A minibinder against an Up-regulated in Daf-2 domain-containing protein

The target was an Up-regulated in Daf-2 domain-containing protein from Gammaproteobacteria.

Target sequence, possibly a single domain: MSRELTMYIRNDSSYDLKSYNITHTWNGHSNNLSGSNLAKGHRSNGQAITSGYNEHDWYTVQVTFADTKESVKMTDFYCDSSKSEKNVTLYIHDKYLDCAYSESKSDPDKHSSSCNKKHWT

Starting binder sequence: SEELERMFREIYFRIKDENPGMSRPDLFSRAAKEMRRRGLPDPPESFYSDAPDEIDAEYDARKAAQ

A model of the two together, with the target as the first chain:
Amino acid sequence: MSRELTMYIRNDSSYDLKSYNITHTWNGHSNNLSGSNLAKGHRSNGQAITSGYNEHDWYTVQVTFADTKESVKMTDFYCDSSKSEKNVTLYIHDKYLDCAYSESKSDPDKHSSSCNKKHWT
Amino acid sequence: SEELERMFREIYFRIKDENPGMSRPDLFSRAAKEMRRRGLPDPPESFYSDAPDEIDAEYDARKAAQ
Repeated sequence: MSRELTMYIRNDSSYDLKSYNITHTWNGHSNNLSGSNLAKGHRSNGQAITSGYNEHDWYTVQVTFADTKESVKMTDFYCDSSKSEKNVTLYIHDKYLDCAYSESKSDPDKHSSSCNKKHWT
Repeated sequence: SEELERMFREIYFRIKDENPGMSRPDLFSRAAKEMRRRGLPDPPESFYSDAPDEIDAEYDARKAAQ
């Protein structure tokens, strides 16, 4: 069945983020996290998302870097949650996107699983 | 396996023919459900990691060849 996790973005890039937009999709459910002015090394506020068993998790991410005004995007990034995870973080790097889950409600960076990084197109 | 990936693609393409406006995540979800209804295992993780970049281009190429 379905369950709730908290989704975050963390800015691990060399730049402040002017804007960010992340959509999570699972089994016809869709939830969006967006915002502006995320400083280097900072984590966004959390967004509740729906996930669960026997279906797949997909993330579409778009970011504009403040210094360069360059926009990067990742469409339909595959990264499944497991049964016990409480949160997921999308880590924004200069050249690629990382995604990792944590079973710790209080420490999203205590990772229980992660997916292979994927370079921006 | 190559056979499972091929079967998944054929199901995906059929669902896309029937639902041309459906998003890729929803098409994947529908195809995975059909694989389960047939008693077939899920394709490997590498398929889901790679397929989003290629599957719709393959669909378009097949339609053009008809």

All structures and outcomes were computed predictions, with nothing measured in the laboratory.

The predicted verdict on P25A/F28M, in the binder's second helix, was better binding than the starting design. Pro25 had rested against target Thr25, Trp58 and Asp76, and alanine kept the first two. Met28 took over from phenylalanine against target Trp58, while binder Ser29 lost a hydrogen bond to target Glu55. These contacts did not explain the gain, and neither mutation could be credited alone. The variant became the reference, the design on which further mutations were made.

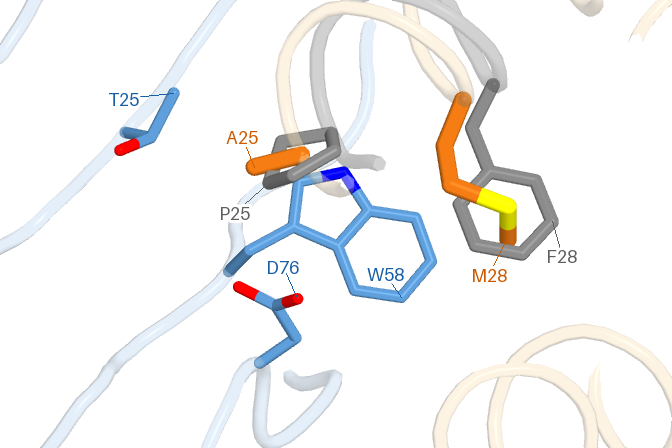
P25A/F28M beside target Thr25, Trp58 and Asp76, with old side chains gray, new ones orange and target residues blue. The close-ups each come from a single predicted structure, whose polar contacts are dashed; the text counts only contacts that most of the models share.

The computed outcome of R36M/P52S for engagement of the target was a large loss. Arg36, in the second helix, had formed a salt bridge with target Glu55 and a hydrogen bond to the backbone of target Asn54, neither of which a methionine side chain could replace. Pro52, in the third helix, had lain against target Asp76. The variant could not be placed reliably, and either mutation may have been responsible.

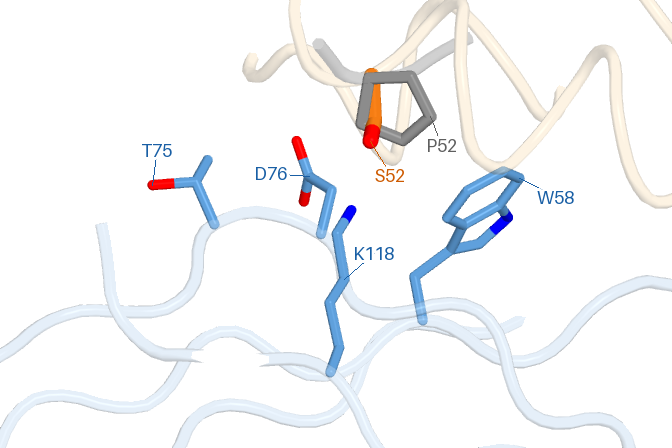
P52S beside target Trp58, Thr75, Asp76 and Lys118.

Modelling indicated that D42E/E45L greatly weakened the interface. Asp42, in a binder loop, had hydrogen-bonded to target His56, and Glu45, in the third helix, had leaned on target Tyr78. The first mutation lengthened an acidic side chain and the second removed a charge, but no dependable structure emerged to show which mattered.

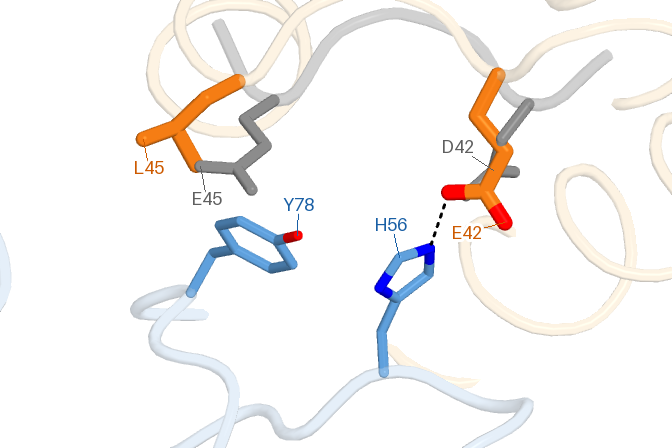
D42E/E45L beside target His56 and Tyr78.

As for A32K/R36Q/D53T, the variant was predicted to bind far worse. It removed the charges behind two salt bridges, from binder Arg36 to target Glu55 and from binder Asp53 to target Lys118. It also put a long cation where Ala32 had only grazed target His56. Any of these could have contributed, and the binding geometry was left uncertain.

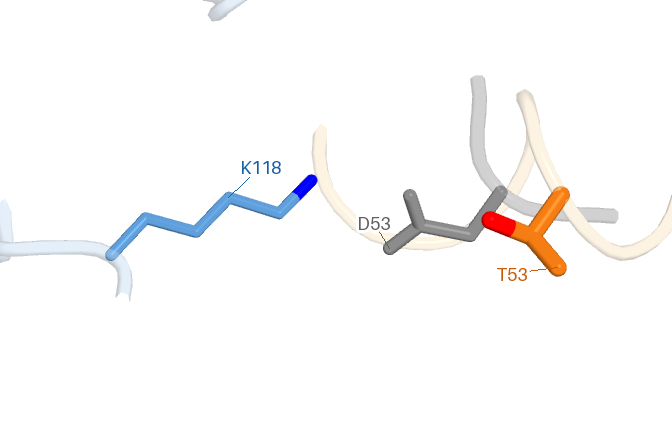
D53T beside target Lys118, with the variant overlaid on the earlier design's pose.

Adding S29D to the binder was expected to make binding much weaker. Ser29, in the second helix, had been in slight contact with target Asn27 and Glu55. A carboxylate so near Glu55 may have been repelled, although the modelled complex was too uncertain to confirm this.

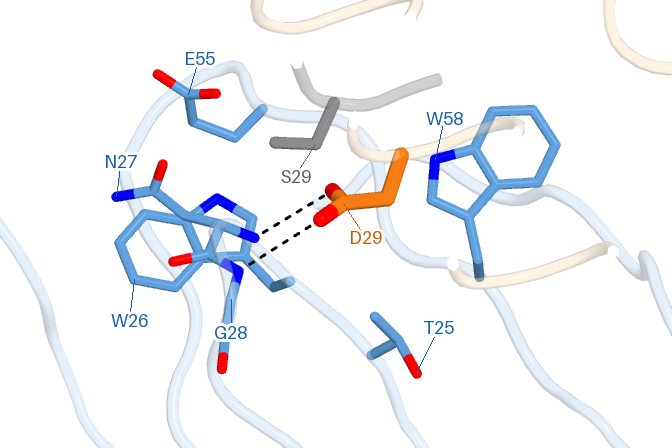
S29D among target residues including Asn27, Glu55 and Trp58.

There was reason to expect that D26E made binding far weaker. Asp26, also in the second helix, had merely brushed target Thr25 and Gly28. Glutamate kept the charge and added one methylene group, yet the binder no longer had a well-defined placement. Such light contacts did not account for so large an effect.

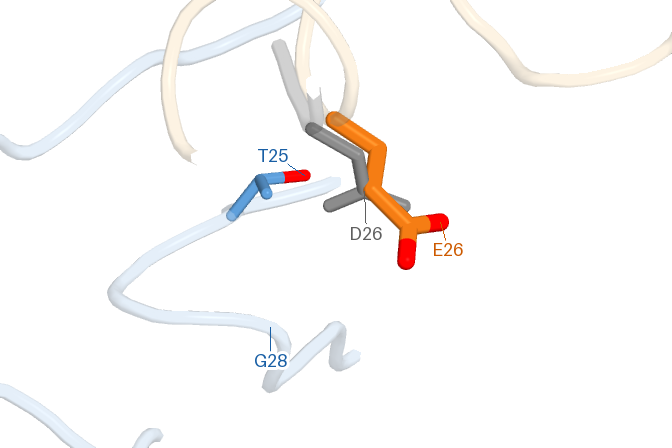
D26E beside target Thr25 and Gly28.

For D42E alone, the computed verdict was improved binding. Glu42 hydrogen-bonded to target His56 as aspartate had, and its longer reach from the loop may have allowed a more comfortable geometry. The result suggested that the earlier loss with D42E/E45L arose from Leu45 or from the combination. D42E joined P25A/F28M in the reference.

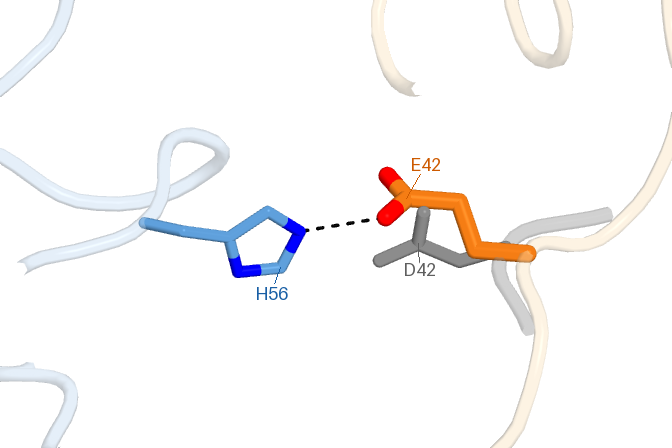
D42E beside target His56.

The predicted consequence of M28F/R30L was a steep loss of engagement, with no trustworthy bound structure. In the second helix, Met28 had lain against target Trp58, while Arg30 had no lasting contact with the target. Because phenylalanine at position 28 had been accommodated in the starting design, suspicion fell partly on Leu30, perhaps acting through the binder's fold or overall charge, but the mutations were not separated.

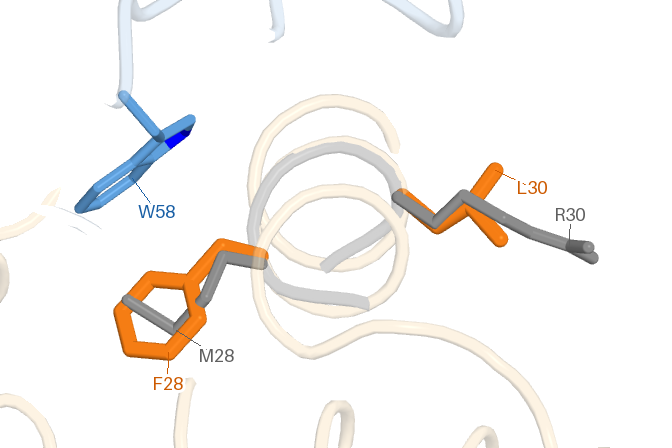
M28F/R30L and target Trp58, with the variant superimposed on the earlier design's pose.

According to the model, S29D greatly weakened the interface when retried on the reference containing Glu42. Where serine had skimmed target Asn27 and Glu55, Asp29 pressed against target Trp58 and hydrogen-bonded to it. Binder Ala25 left target Thr25 for target Asp76, gaining a hydrogen bond through its backbone, while Asp76 lost its salt bridge with binder Arg24 and its contact with binder Pro52. The new bonds apparently did not repay the disruption around them.

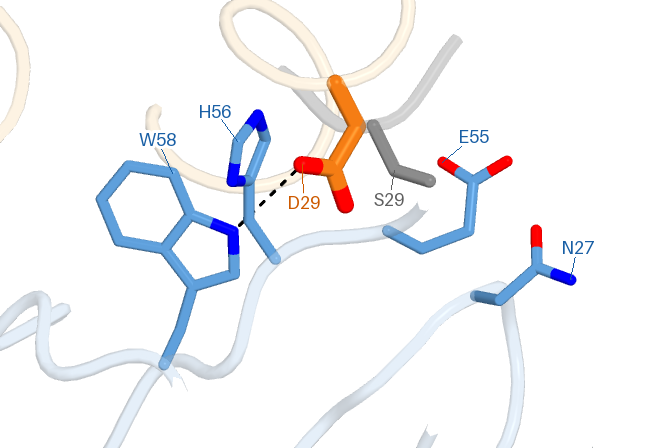
S29D beside target Asn27, Glu55, His56 and Trp58.

The R24Y/D26E/R36P variant was predicted to bind much less well, and its position on the target was unresolved. It removed the second-helix arginines that had paired with target Asp76 and Glu55, and repeated a mutation at position 26 that had been unfavorable alone. Proline, which lacks a backbone amide hydrogen, may also have disturbed the helix.

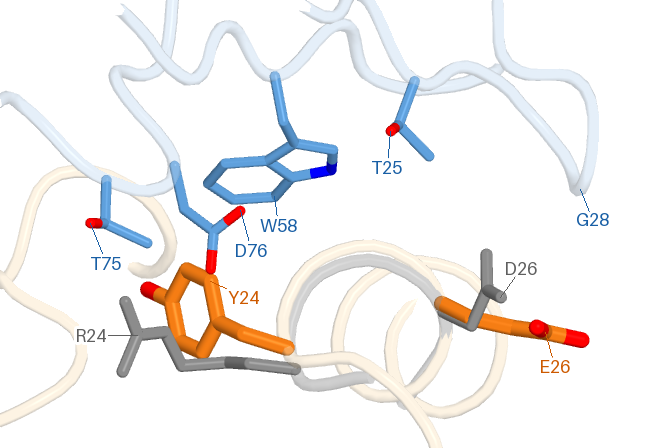
R24Y/D26E near target Thr25, Gly28, Trp58 and Asp76, with the variant overlaid on the earlier design's pose.

Introducing D26V/K33R into the second helix was expected to weaken binding. Val26 gave up the faint contacts of aspartate with target Thr25 and Gly28. Arg33 preserved lysine's salt bridge with target Glu55 but not its hydrogen bond to target Asn27. Binder Ser29 gained a hydrogen bond to target Trp58, which seemingly did not compensate.

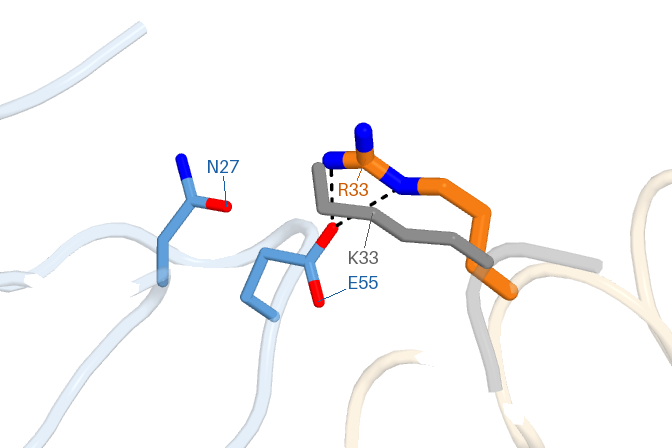
K33R beside target Asn27 and Glu55.

There were grounds to expect stronger binding from S23K/P44D. Neither loop position had been in steady contact with the target, and Asp44 remained unengaged. Lys23, however, lay along target Thr25 and hydrogen-bonded to both Thr25 and target Ser30. A long side chain ending in a hydrogen-bond donor suited these hydroxyl groups and was the likelier source of the gain, although it was not tested alone. Both mutations entered the reference.

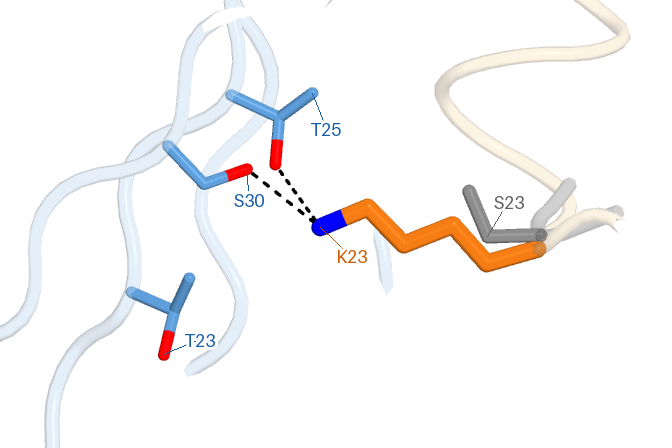
S23K beside target Thr23, Thr25 and Ser30.

The modelled verdict on S29V/A32G was sharply worsened binding. In the current reference, binder Ser29 hydrogen-bonded to target Trp58, and Ala32 lightly touched target His56. Valine removed the hydroxyl group, and glycine may have loosened the second helix, but there was no reliable complex in which to examine either explanation.

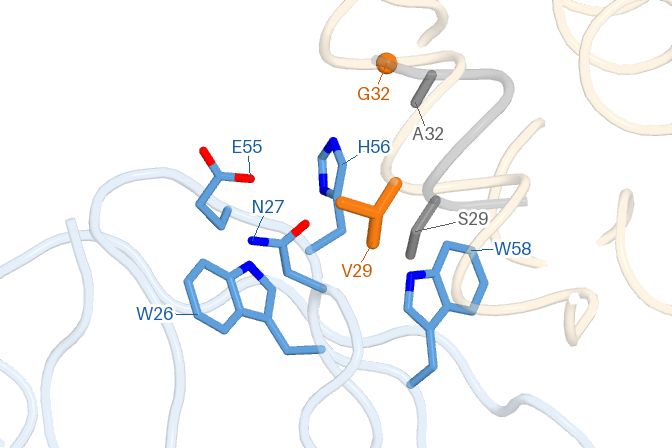
S29V/A32G near target Asn27, Glu55, His56 and Trp58.

For engagement of the target, the computed result of R24H/A32L/Y48H was a heavy loss. Binder Arg24 had paired with target Asp76, and Tyr48, in the third helix, had nestled against target His56, Trp58 and Tyr78. Histidine, shorter and mostly neutral, was probably a poor substitute for either, and Leu32 added bulk near target His56. With the variant's placement in doubt, the cause could not be narrowed further.

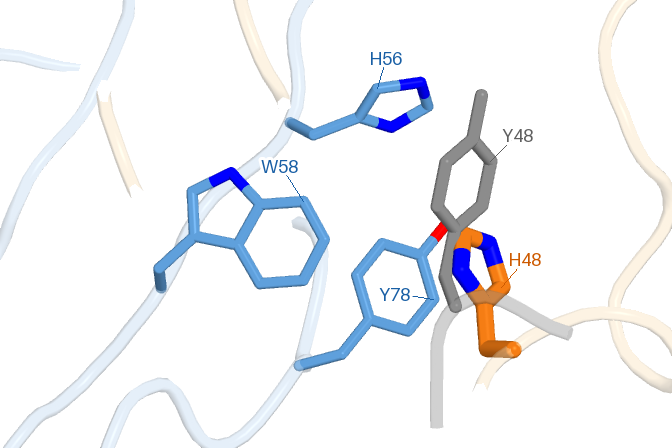
Y48H beside target His56, Trp58 and Tyr78, with the variant superimposed on the earlier design's pose.

The model indicated that E45D/S49F/D50N, all in the third helix, strengthened the interface. Asp45 stayed against target Tyr78 and added a hydrogen bond to it. Phe49 retained the backbone hydrogen bond that serine had made to target Lys118, and laid its ring against target Phe77, Asn116 and Lys118. Position 50 made no persistent contact before or after. The added polar bond and the newly covered surface plausibly both helped, and all three mutations were carried into the reference.

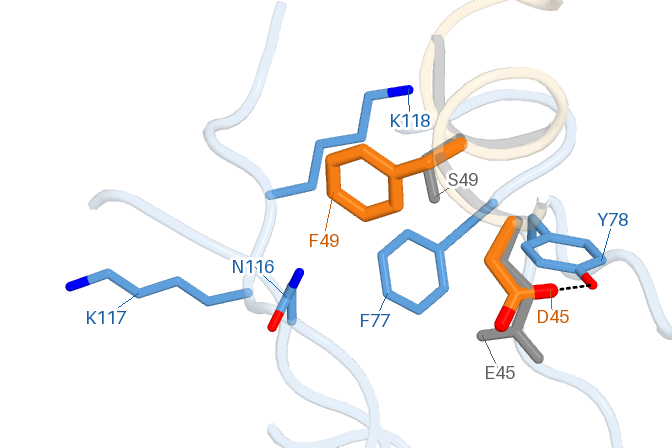
E45D/S49F near target Phe77, Tyr78, Asn116 and Lys118.

In the case of P52N, the variant was predicted to bind worse. Like proline, Asn52 rested on target Asp76, and it added hydrogen bonds to that residue's backbone and to target Lys118. The contacts therefore did not explain the decline. Proline's rigidity may have helped shape this part of the third helix, or removing water from the amide may have cost more than its bonds returned.

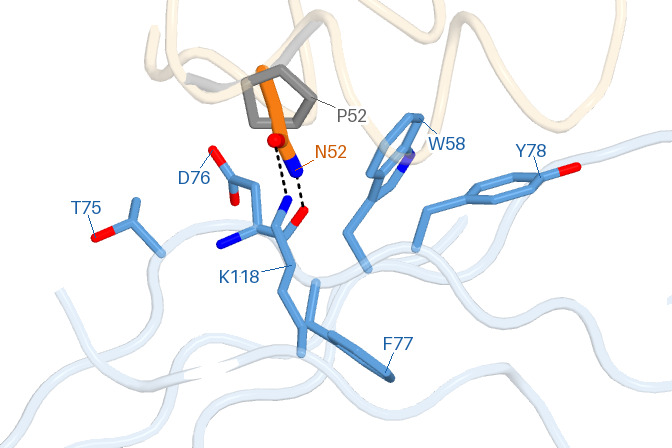
P52N among target residues including Trp58, Asp76 and Lys118.

With R24Y/D26H/R36Q added, binding was expected to be far weaker. Tyr24 lay against target Trp58 and Asp76 but lacked arginine's salt bridge to the latter. His26 lost the glancing contacts with target Thr25 and Gly28, and Gln36 lost the salt bridge to target Glu55. Binder Lys23 also parted from target Thr25 and Ser30. The aromatic contact appeared to be a poor exchange for these polar interactions.

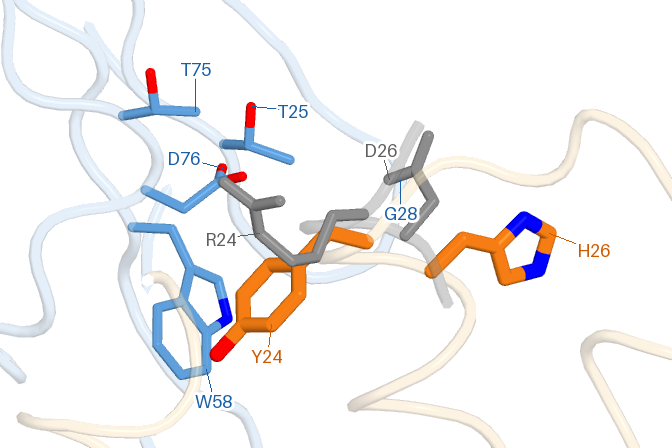
R24Y/D26H near target Thr25, Gly28, Trp58 and Asp76.

There was reason to expect much weaker binding from R24L/E42T. Leu24 made contact with target Trp58 and Asp76 but forfeited the salt bridge, and the short Thr42 scarcely reached target His56, to which glutamate had hydrogen-bonded. Binder Lys23 again released target Thr25 and Ser30. New contacts from binder Lys33, Tyr48 and Pro52 to target Glu55, His56 and Trp58, respectively, were apparently insufficient to offset this.

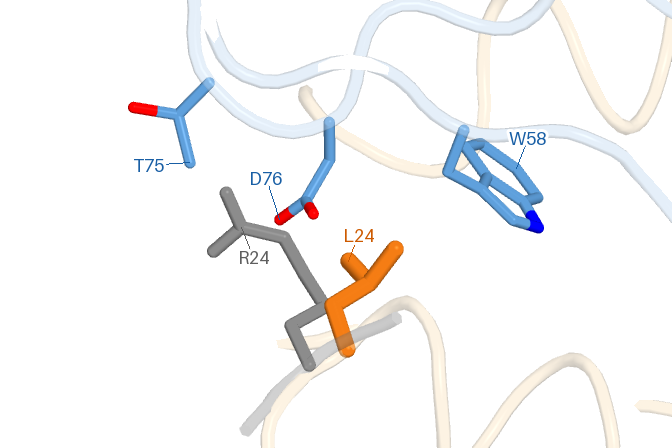
R24L beside target Trp58, Thr75 and Asp76.

The best design was thus the reference carrying S23K/P25A/F28M/D42E/P44D/E45D/S49F/D50N. It was predicted to bind far better than the starting design, and its interface was modelled with confidence.

Final binder sequence: SEELERMFREIYFRIKDENPGMKRADLMSRAAKEMRRRGLPEPDDSFYFNAPDEIDAEYDARKAAQ

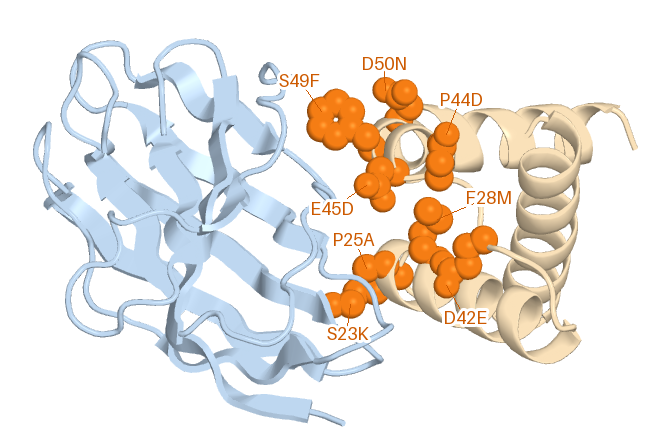
The whole final complex, with the target pale blue, the binder pale orange and side chains that differ from the start as orange spheres.

The predictions favored a binder that combined nonpolar packing with matched charges. Small Ala25, flexible Met28 and aromatic Tyr48 covered target Trp58, with Tyr48 also meeting target His56 and Tyr78. Binder Phe49 extended the packing to target Phe77, Asn116 and Lys118, and binder Pro52 sat against target Asp76. Basic side chains faced the target's acids, Arg24 at Asp76 and both Lys33 and Arg36 at Glu55, while acidic binder Asp53 paired with target Lys118. The preferred hydrogen-bonding groups were lysines at binder position 23, for target Thr25 and Ser30, and at 33, for target Asn27, with glutamate at 42 for target His56 and aspartate at 45 for target Tyr78.

The predictions disfavored aspartate at binder position 29, glutamate at 26 and asparagine at 52, each tested alone. Every variant that replaced binder Arg24, Ala32 or Arg36 also fared far worse, although those mutations always came with others. Overall, the predictions favored adding contacts while preserving the existing salt bridges, and an extra hydrogen bond was not in itself a sign of a better design.